User: What is the target, and where is its site?

Model: It is a nucleoside diphosphate kinase regulator from Rhodospirillales, possibly just one domain. The site spans helices, strands and loops, mixing hydrophobic and charged side chains.

User: The target sequence is: MNTTPSQGQLPAITLTDTVQERLSELAAAAGDRLPELAEFLERELDRACVVPDDALPPSTVTIGSRVTFVDCDTRQRHTVTLVWPVEEDAMRYRLSIMTPVGAALVGLHTGQSIGWKTRMGAWRRLKVESVR

The starting antibody Fv, numbered sequentially along each chain, is: VH: EVKLHQSGAELVNPGASVKISCKAPGYPLDFFLAEWVKQRPGHGLEWIGEIHVAYGSTNYNEKFKDKATFTADTSSNTAYMQLSSLTSDDSAVYYCAKFFFYYWGQGTTVTVSS VL: DIELTQSPSSMYASLGERVTITCKASQDVKNIVNWFQQKPGKSPKTLIYHAKYLLDGVPSRFSGSGSGQDYSLIISSLEFEDMGIYYCLQQKSLPQTFGGGTKLELK

Predicted starting complex, target first:
């Protein structure tokens, strides 16, 4: 598998206790069926700074966040609400955390960039512009 | 409400094939691991298998590997299941769902005439 | 293949009654168990995922519990609209497998 992010350049991420626990369960369920996503999530979970639910720093992407980000290669701007898989709704721009972009966004704060894999399999970079 | 849209009912002859589609409404950032399920009256629900629409990878229930073939169209976010060599045992409602089975299609009834 | 045995296969219950439906797996499924309701002529509707998490829009009278091989769906106070067939599904191991279903009918 070709990864875009180089060693030592992964942004620091912060997750709440609830997100860390539930995302760990989802990654385990995805394991053999979505191995690339599960592997990415396991790496993110292993490296994340975990804080209590009420201690998440401002402008950090978590479940419920309305996130504006830019695909750094195409310059396209997207605004989505990050949600659990059960809450996804493409027509209302509610993006599941169990997608390549959703998994890449969680735990980032405004200004951070990370690599993500598009639906067509290409690696791209995204940058978080705002989190509300 | 139905978040997945399946193709319409099919009435087919024994020995024929049928191809069922399942389209997820597409936001370009989403992706679709499609699950296929068979339901016959009195037989409950059976998992047929799954296909990752973007990557084309598949997992088949061994029971159905000679009956069902999965394909996908990534650009339209559509999964397909072809059922071959149809018999009366294949008369059923076929559902698609997304991974984790949070959303189900409306079902496609296949009736194999006698 | 992991077998899921649901009990009972059918039952009658009165409005307001507490209803418990069980799903026993032949192996530990690590809480990767979903519960569905299916009404006549309709697609299945997911109620609970990963043994205990209730989907949005599902009434709070529904709950799930269990671990290991033993899981339960509980309706705390049965309502008229709860009639239907209930299924469990495990996603721990391939092939994914459903329980045989529990038909719930009002007395």
């Amino acid at each position: 598998m070709n990864t875009t992010p180089s060693q030592g350049q992964l942004p620091a991420i912060t997750l709440t206790d609830t997100v860390q626990e539930r995302l760990s369960e989802l990654a385990a369920a995805a394991g053999d069926r979505l191995p690339e996503l599960a592997e990415f999530l396991e790496r993110e979970l292993d490296r994340a700074c975990v804080v209590p639910d009420d201690a998440l720093p401002p402008s950090t992407v978590t479940i419920g966040s309305r996130v504006t980000f830019v695909d750094c290669d195409t310059r396209q701007r997207h605004t989505v609400t990050l949600v659990w898989p059960v809450e996804e709704d493409a027509m209302r721009y509610r993006l599941s955390i169990m997608t390549p972009v959703g998994a890449a966004l969680v735990g980032l704060h405004t200004g951070q960039s990370i690599g993500w894999k598009t639906r067509m399999g290409a690696w791209r970079r995204l940058k978080v512009e705002s989190v509300r | 409400e139905v978040k997945l849209h399946q193709s319409g009912a099919e009435l087919v002859n024994p020995g024929a094939s049928v191809k069922i589609s399942c389209k997820a409404p597409g936001y370009p950032l989403d992706f679709f691991l499609a699950e296929w399920v068979k339901q016959r009256p009195g037989h409950g629900l059976e998992w047929i298998g799954e296909i990752h629409v973007a990557y084309g990878s598949t997992n088949y229930n061994e029971k159905f590997k000679d009956k069902a073939t999965f394909t996908a169209d990534t650009s339209s976010n559509t999964a397909y299941m072809q059922l071959s060599s149809l018999t009366s045992d294949d008369s059923a409602v076929y559902y698609c769902a997304k991974f984790f089975f949070y959303y189900w299609g409306q079902g496609t009834t296949v009736t194999v005439s006698s | 293949d992991i077998e899921l045995t649901q009990s009972p296969s059918s039952m009658y219950a009165s409005l307001g009654e507490r209803v418990t439906i069980t799903c026993k797996a032949s192996q530990d499924v690590k809480n990767i168990v979903n519960w569905f309701q299916q009404k006549p002529g309709k697609s299945p509707k997911t109620l609970i995922y990963h043994a205990k998490y209730l989907l949005d829009g599902v009434p709070s009278r529904f709950s799930g519990s269990g671990s290991g091989q033993d899981y339960s769906l509980i309706i705390s106070s049965l309502e008229f609209e709860d009639m239907g067939i209930y299924y469990c599904l495990q996603q721990k191991s391939l092939p994914q497998t459903f329980g045989g279903g529990t038909k719930l009918e009002l007395k």

How are swaps judged?

Model: Each variant is compared with the template, the best design so far. All structures and binding effects are computed from a modelled interface, not measured.

User: Light-chain Tyr53 lies against target Arg22 and hydrogen-bonds to Glu25. Would Tyr53 to Trp make the complex more or less stable?

Model: About equally stable, by prediction. Trp keeps both interactions, probably because it also combines a ring with a hydrogen-bond donor.

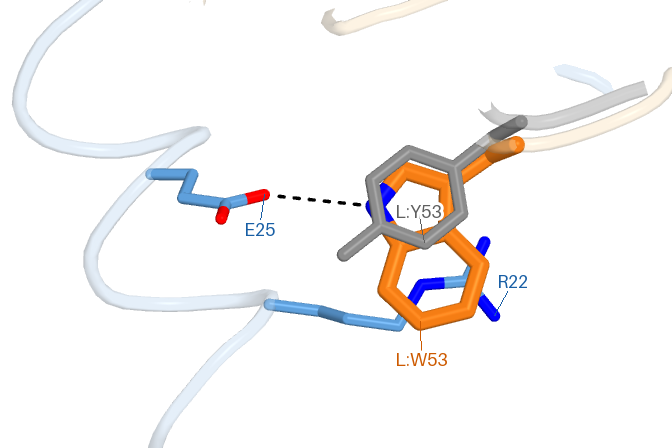
Light-chain Tyr53 to Trp beside Arg22 and Glu25, with the old side chain gray, the new one orange and target residues blue. Dashes in these pictures mark polar contacts in a single prediction; the discussion ignores those that don't recur across predictions.

User: Heavy-chain Leu33 touches target Leu34, and heavy-chain Phe100 touches target Leu26, Ala29, Pro85 and Met98. Would Leu33 to Met with Phe100 to Tyr leave binding unaffected?

Model: Yes, predicted binding is essentially unaffected. Met only grazes target Arg33 and Leu34, while Tyr retains Leu26 and Pro85. Keeping a ring there may be enough.

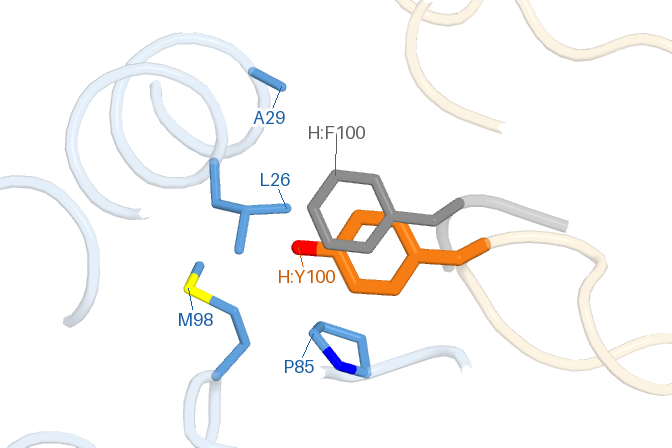
Heavy-chain Phe100 to Tyr, with target Leu26, Ala29, Pro85 and Met98.

User: Will heavy-chain Phe100 to Ser, on that same patch, let the binder engage more strongly?

Model: No, less strongly, the prediction says. No reliable pose emerges, but small, polar Ser presumably cannot cover this hydrophobic surface.

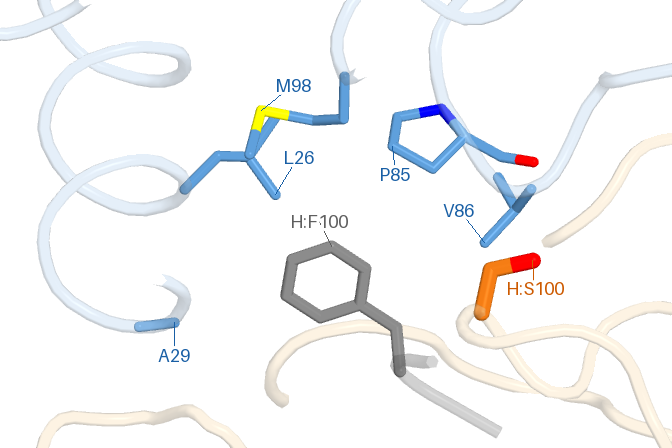
Heavy-chain Phe100 to Ser, with target Leu26, Ala29, Pro85, Val86 and Met98.

User: Heavy-chain Tyr27 rests on target Val80, Ala90 and Tyr93, and heavy-chain Phe99 on target Ala30, Arg33 and Leu34. Is Tyr27 to Ile with Phe99 to Asp an upgrade?

Model: No, a large predicted downgrade, with no dependable pose. Losing two rings probably removes much packing, though neither swap can be blamed individually.

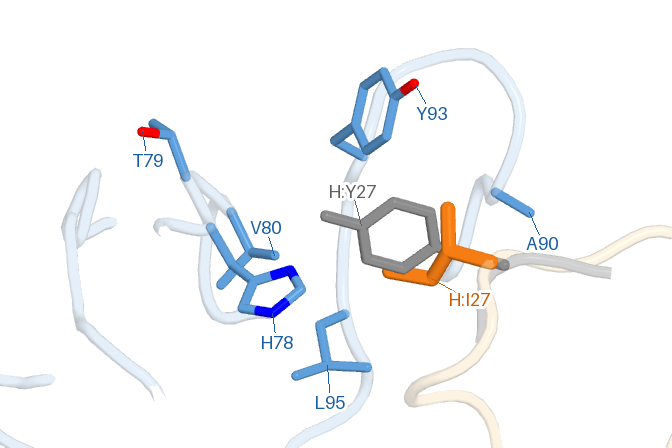
Heavy-chain Tyr27 to Ile, with target residues including Val80, Ala90 and Tyr93.

User: Heavy-chain Pro28 grazes target Arg119, and heavy-chain Glu35 forms a salt bridge with target Arg33. Would Pro28 to Gln with Glu35 to Ser be a gain or a loss?

Model: Neither, as modelled. Gln hydrogen-bonds to target His78, while Ser makes no lasting contact. The changes could offset each other, or both could be minor.

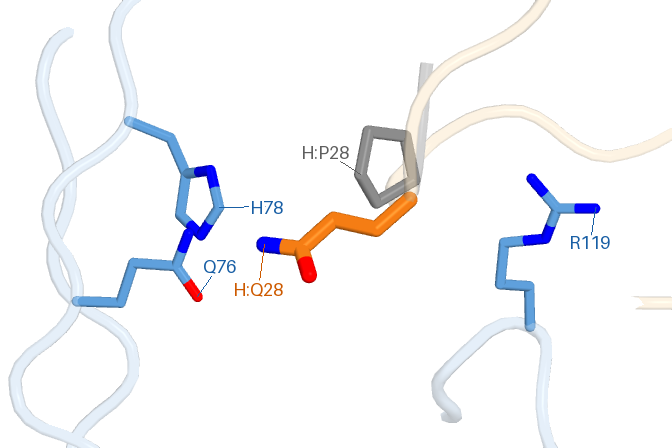
Heavy-chain Pro28 to Gln, with target Gln76, His78 and Arg119.

User: Heavy-chain Phe100 covers the target's Leu26 patch, and light-chain Leu94 leans on target Arg33. Does Phe100 to Leu with Leu94 to Tyr weaken the interaction?

Model: Yes, the predicted interaction is much weaker, and the pose is uncertain. Leu may be a poor substitute for a ring, or Tyr may crowd Arg33.

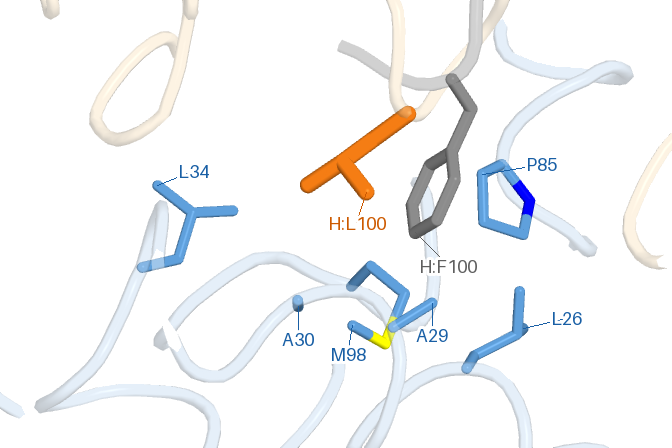
Heavy-chain Phe100 to Leu, with target residues including Leu26, Pro85 and Met98.

User: Light-chain Leu55 sits against target Val86. Would Leu55 to Trp make the complex more or less stable?

Model: Less stable, by prediction. Without a trustworthy pose the cause is unclear, but Trp may be too bulky here.

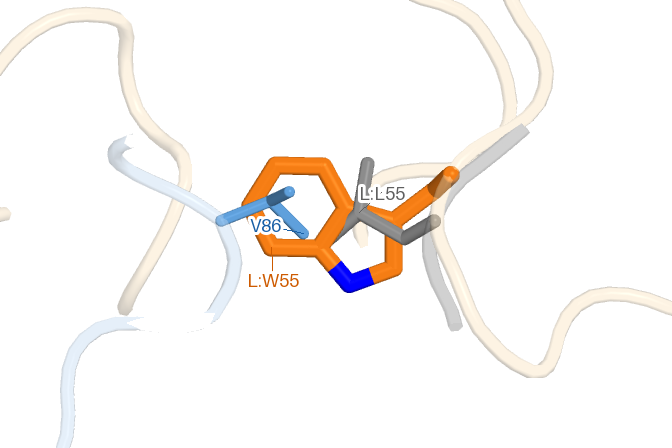
Light-chain Leu55 to Trp beside target Val86.

User: Heavy-chain Glu35 still pairs with target Arg33 in the template. Would Glu35 to Ser alone leave binding unaffected?

Model: Yes, essentially no change is expected. Ser hardly reaches Arg33, so this salt bridge seems dispensable, perhaps because heavy-chain Glu50 supplies another.

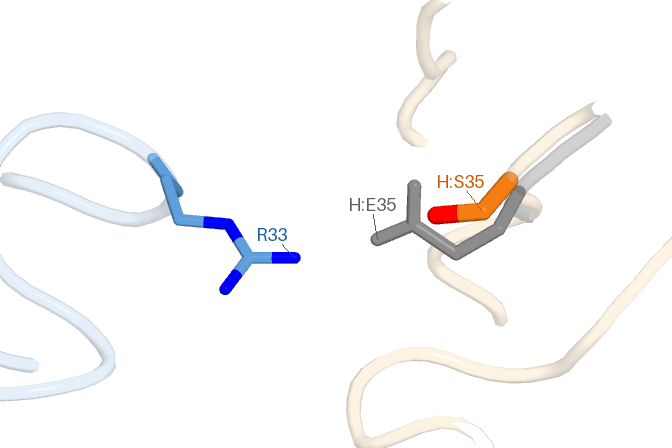
Heavy-chain Glu35 to Ser beside target Arg33.

User: Take that other bridge to target Arg33. Will heavy-chain Glu50 to Lys let the binder engage more strongly?

Model: No, far less strongly in the prediction, with no convincing pose. Reversing the charge probably replaces attraction to Arg33 with repulsion.

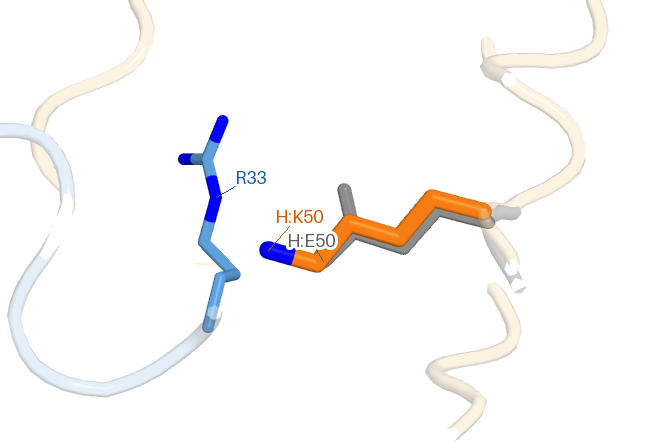
Heavy-chain Glu50 to Lys beside target Arg33, with the variant laid onto the earlier design's pose.

User: Light-chain Gln96 lies against target Arg33 and hydrogen-bonds to it. Is Gln96 to Glu an upgrade?

Model: Yes, a predicted upgrade, and it becomes the template. Glu forms a salt bridge with Arg33, while the bridge from heavy-chain Glu35 drops out. Adding charge without changing size probably suits a side chain already placed against the arginine.

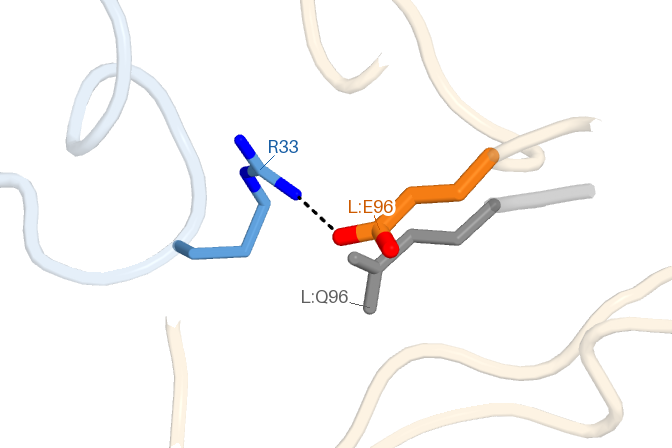
Light-chain Gln96 to Glu beside target Arg33.

User: In this template, heavy-chain Leu29 only brushes target Val80, Leu95 and Thr99. Would Leu29 to Phe be a gain or a loss?

Model: A predicted gain, so Phe joins Glu96 in the template. It nestles against target Phe69, His78, Leu95 and Val101, apparently filling a largely hydrophobic pocket better than Leu.

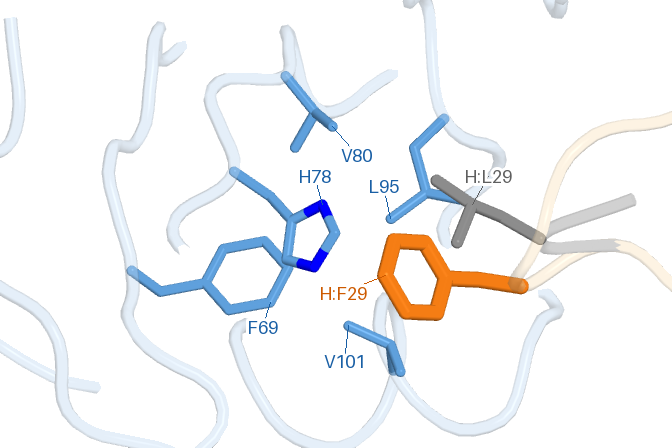
Heavy-chain Leu29 to Phe, with target Phe69, His78, Val80, Leu95 and Val101.

User: Heavy-chain Phe29 now occupies that pocket, and heavy-chain Asp30 sits near the like-charged target Glu88. Does Phe29 to Gln with Asp30 to Asn weaken the interaction?

Model: Yes, the modelled interaction weakens greatly. Gln leaves the pocket and just skims target Arg119, while Asn scarcely touches Glu88. The emptied pocket is the likelier cause, though the swaps are not separated.

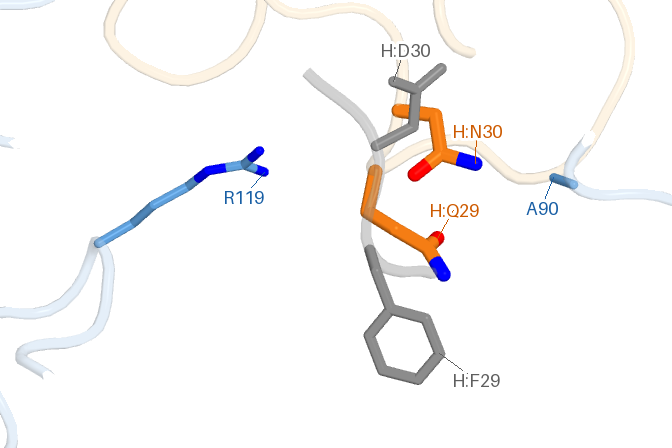
Heavy-chain Phe29 to Gln and Asp30 to Asn near target Ala90 and Arg119, with the old binder laid onto the new pose.

User: Heavy-chain Tyr102 rests on target Pro85 and Val86. Would Tyr102 to Ile make the complex more or less stable?

Model: Less stable, as computed. Ile touches both residues, but heavy-chain Tyr103 loses its hydrogen bond to the Val86 backbone, and heavy-chain Tyr27 loses target Tyr93. The ring may help position other contacts.

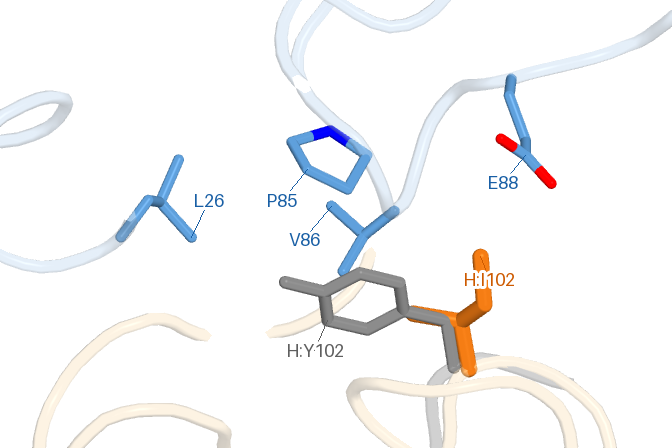
Heavy-chain Tyr102 to Ile, with target Leu26, Pro85, Val86 and Glu88.

User: Light-chain Leu94 leans on target Arg33. Would Leu94 to Asp leave binding unaffected?

Model: No, predicted binding drops, although Asp forms a salt bridge with Arg33. With other acids already nearby, one more may be worth less than Leu's nonpolar packing.

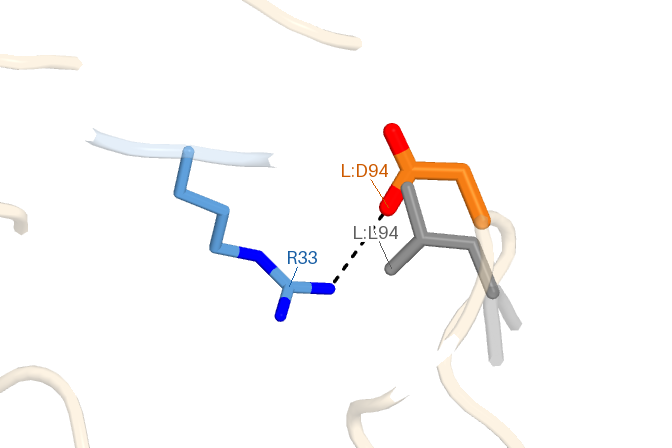
Light-chain Leu94 to Asp beside target Arg33.

User: Light-chain Asp56 is close to the like-charged target Glu87. Will Asp56 to Tyr let the binder engage more strongly?

Model: No, about as strongly, by prediction. Tyr finds no stable contact, and the repulsion it removes is probably mild.

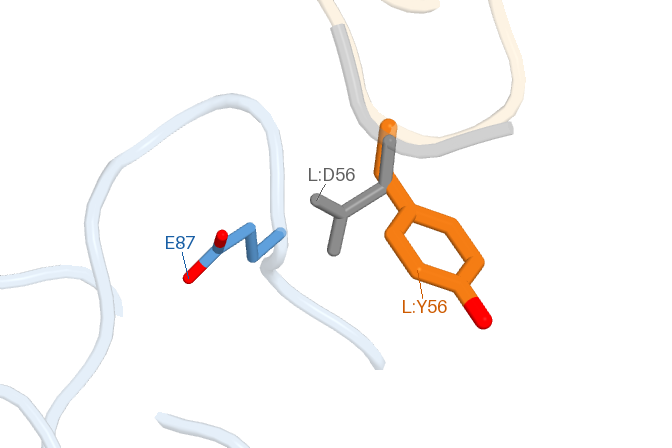
Light-chain Asp56 to Tyr beside target Glu87.

User: Heavy-chain Pro28 grazes target Arg119, and heavy-chain Asp30 remains near target Glu88. Is Pro28 to Ile with Asp30 to Thr an upgrade?

Model: Yes, a predicted upgrade, and both are kept. Ile lightly touches target His78 and Arg119, and Thr brushes Glu88, Ala90, Leu95 and Arg119. Such faint contacts explain little. Relieved repulsion or a better-seated loop could contribute, but neither swap can be credited alone.

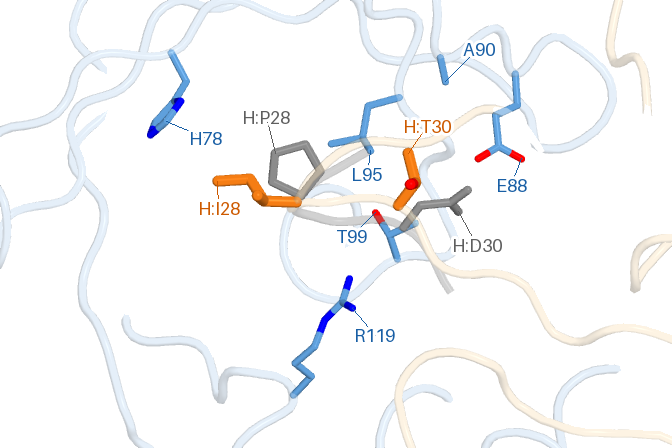
Heavy-chain Pro28 to Ile and Asp30 to Thr, with target residues including His78, Glu88 and Arg119.

User: Which design is best overall?

Model: The one carrying light-chain Gln96 to Glu and heavy-chain Pro28 to Ile, Leu29 to Phe and Asp30 to Thr. It is predicted to bind far better than the start, with moderate confidence in its interface.

Its sequence is: VH: EVKLHQSGAELVNPGASVKISCKAPGYIFTFFLAEWVKQRPGHGLEWIGEIHVAYGSTNYNEKFKDKATFTADTSSNTAYMQLSSLTSDDSAVYYCAKFFFYYWGQGTTVTVSS VL: DIELTQSPSSMYASLGERVTITCKASQDVKNIVNWFQQKPGKSPKTLIYHAKYLLDGVPSRFSGSGSGQDYSLIISSLEFEDMGIYYCLQQKSLPETFGGGTKLELK

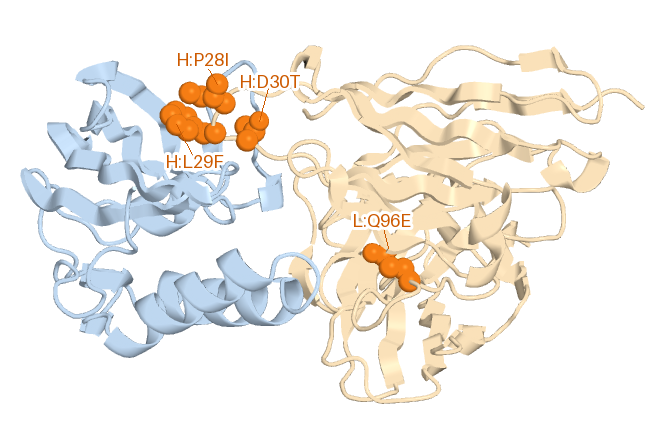
The final complex, with the target pale blue, the binder pale orange and side chains that differ from the start as orange spheres.

User: What does this target want from a binder?

Model: The predictions favor well-placed acids around target Arg33: Glu at heavy-chain 50 and light-chain 96, with Leu at light-chain 94. Heavy-chain Glu35 appears to matter less.

They also favor aromatic heavy-chain residues on the hydrophobic patches: Phe29 in the pocket by target Phe69 and Val101, a ring at 100 over target Leu26, and Tyr102. Heavy-chain Tyr27 and Phe99 are worth retaining, and Ile28 with Thr30 is favored as a pair. Light-chain 53 and 56 tolerate the swaps tried.

They disfavor a positive charge at heavy-chain 50, Asp at light-chain 94, Trp at light-chain 55, and trading those heavy-chain rings for smaller or polar side chains.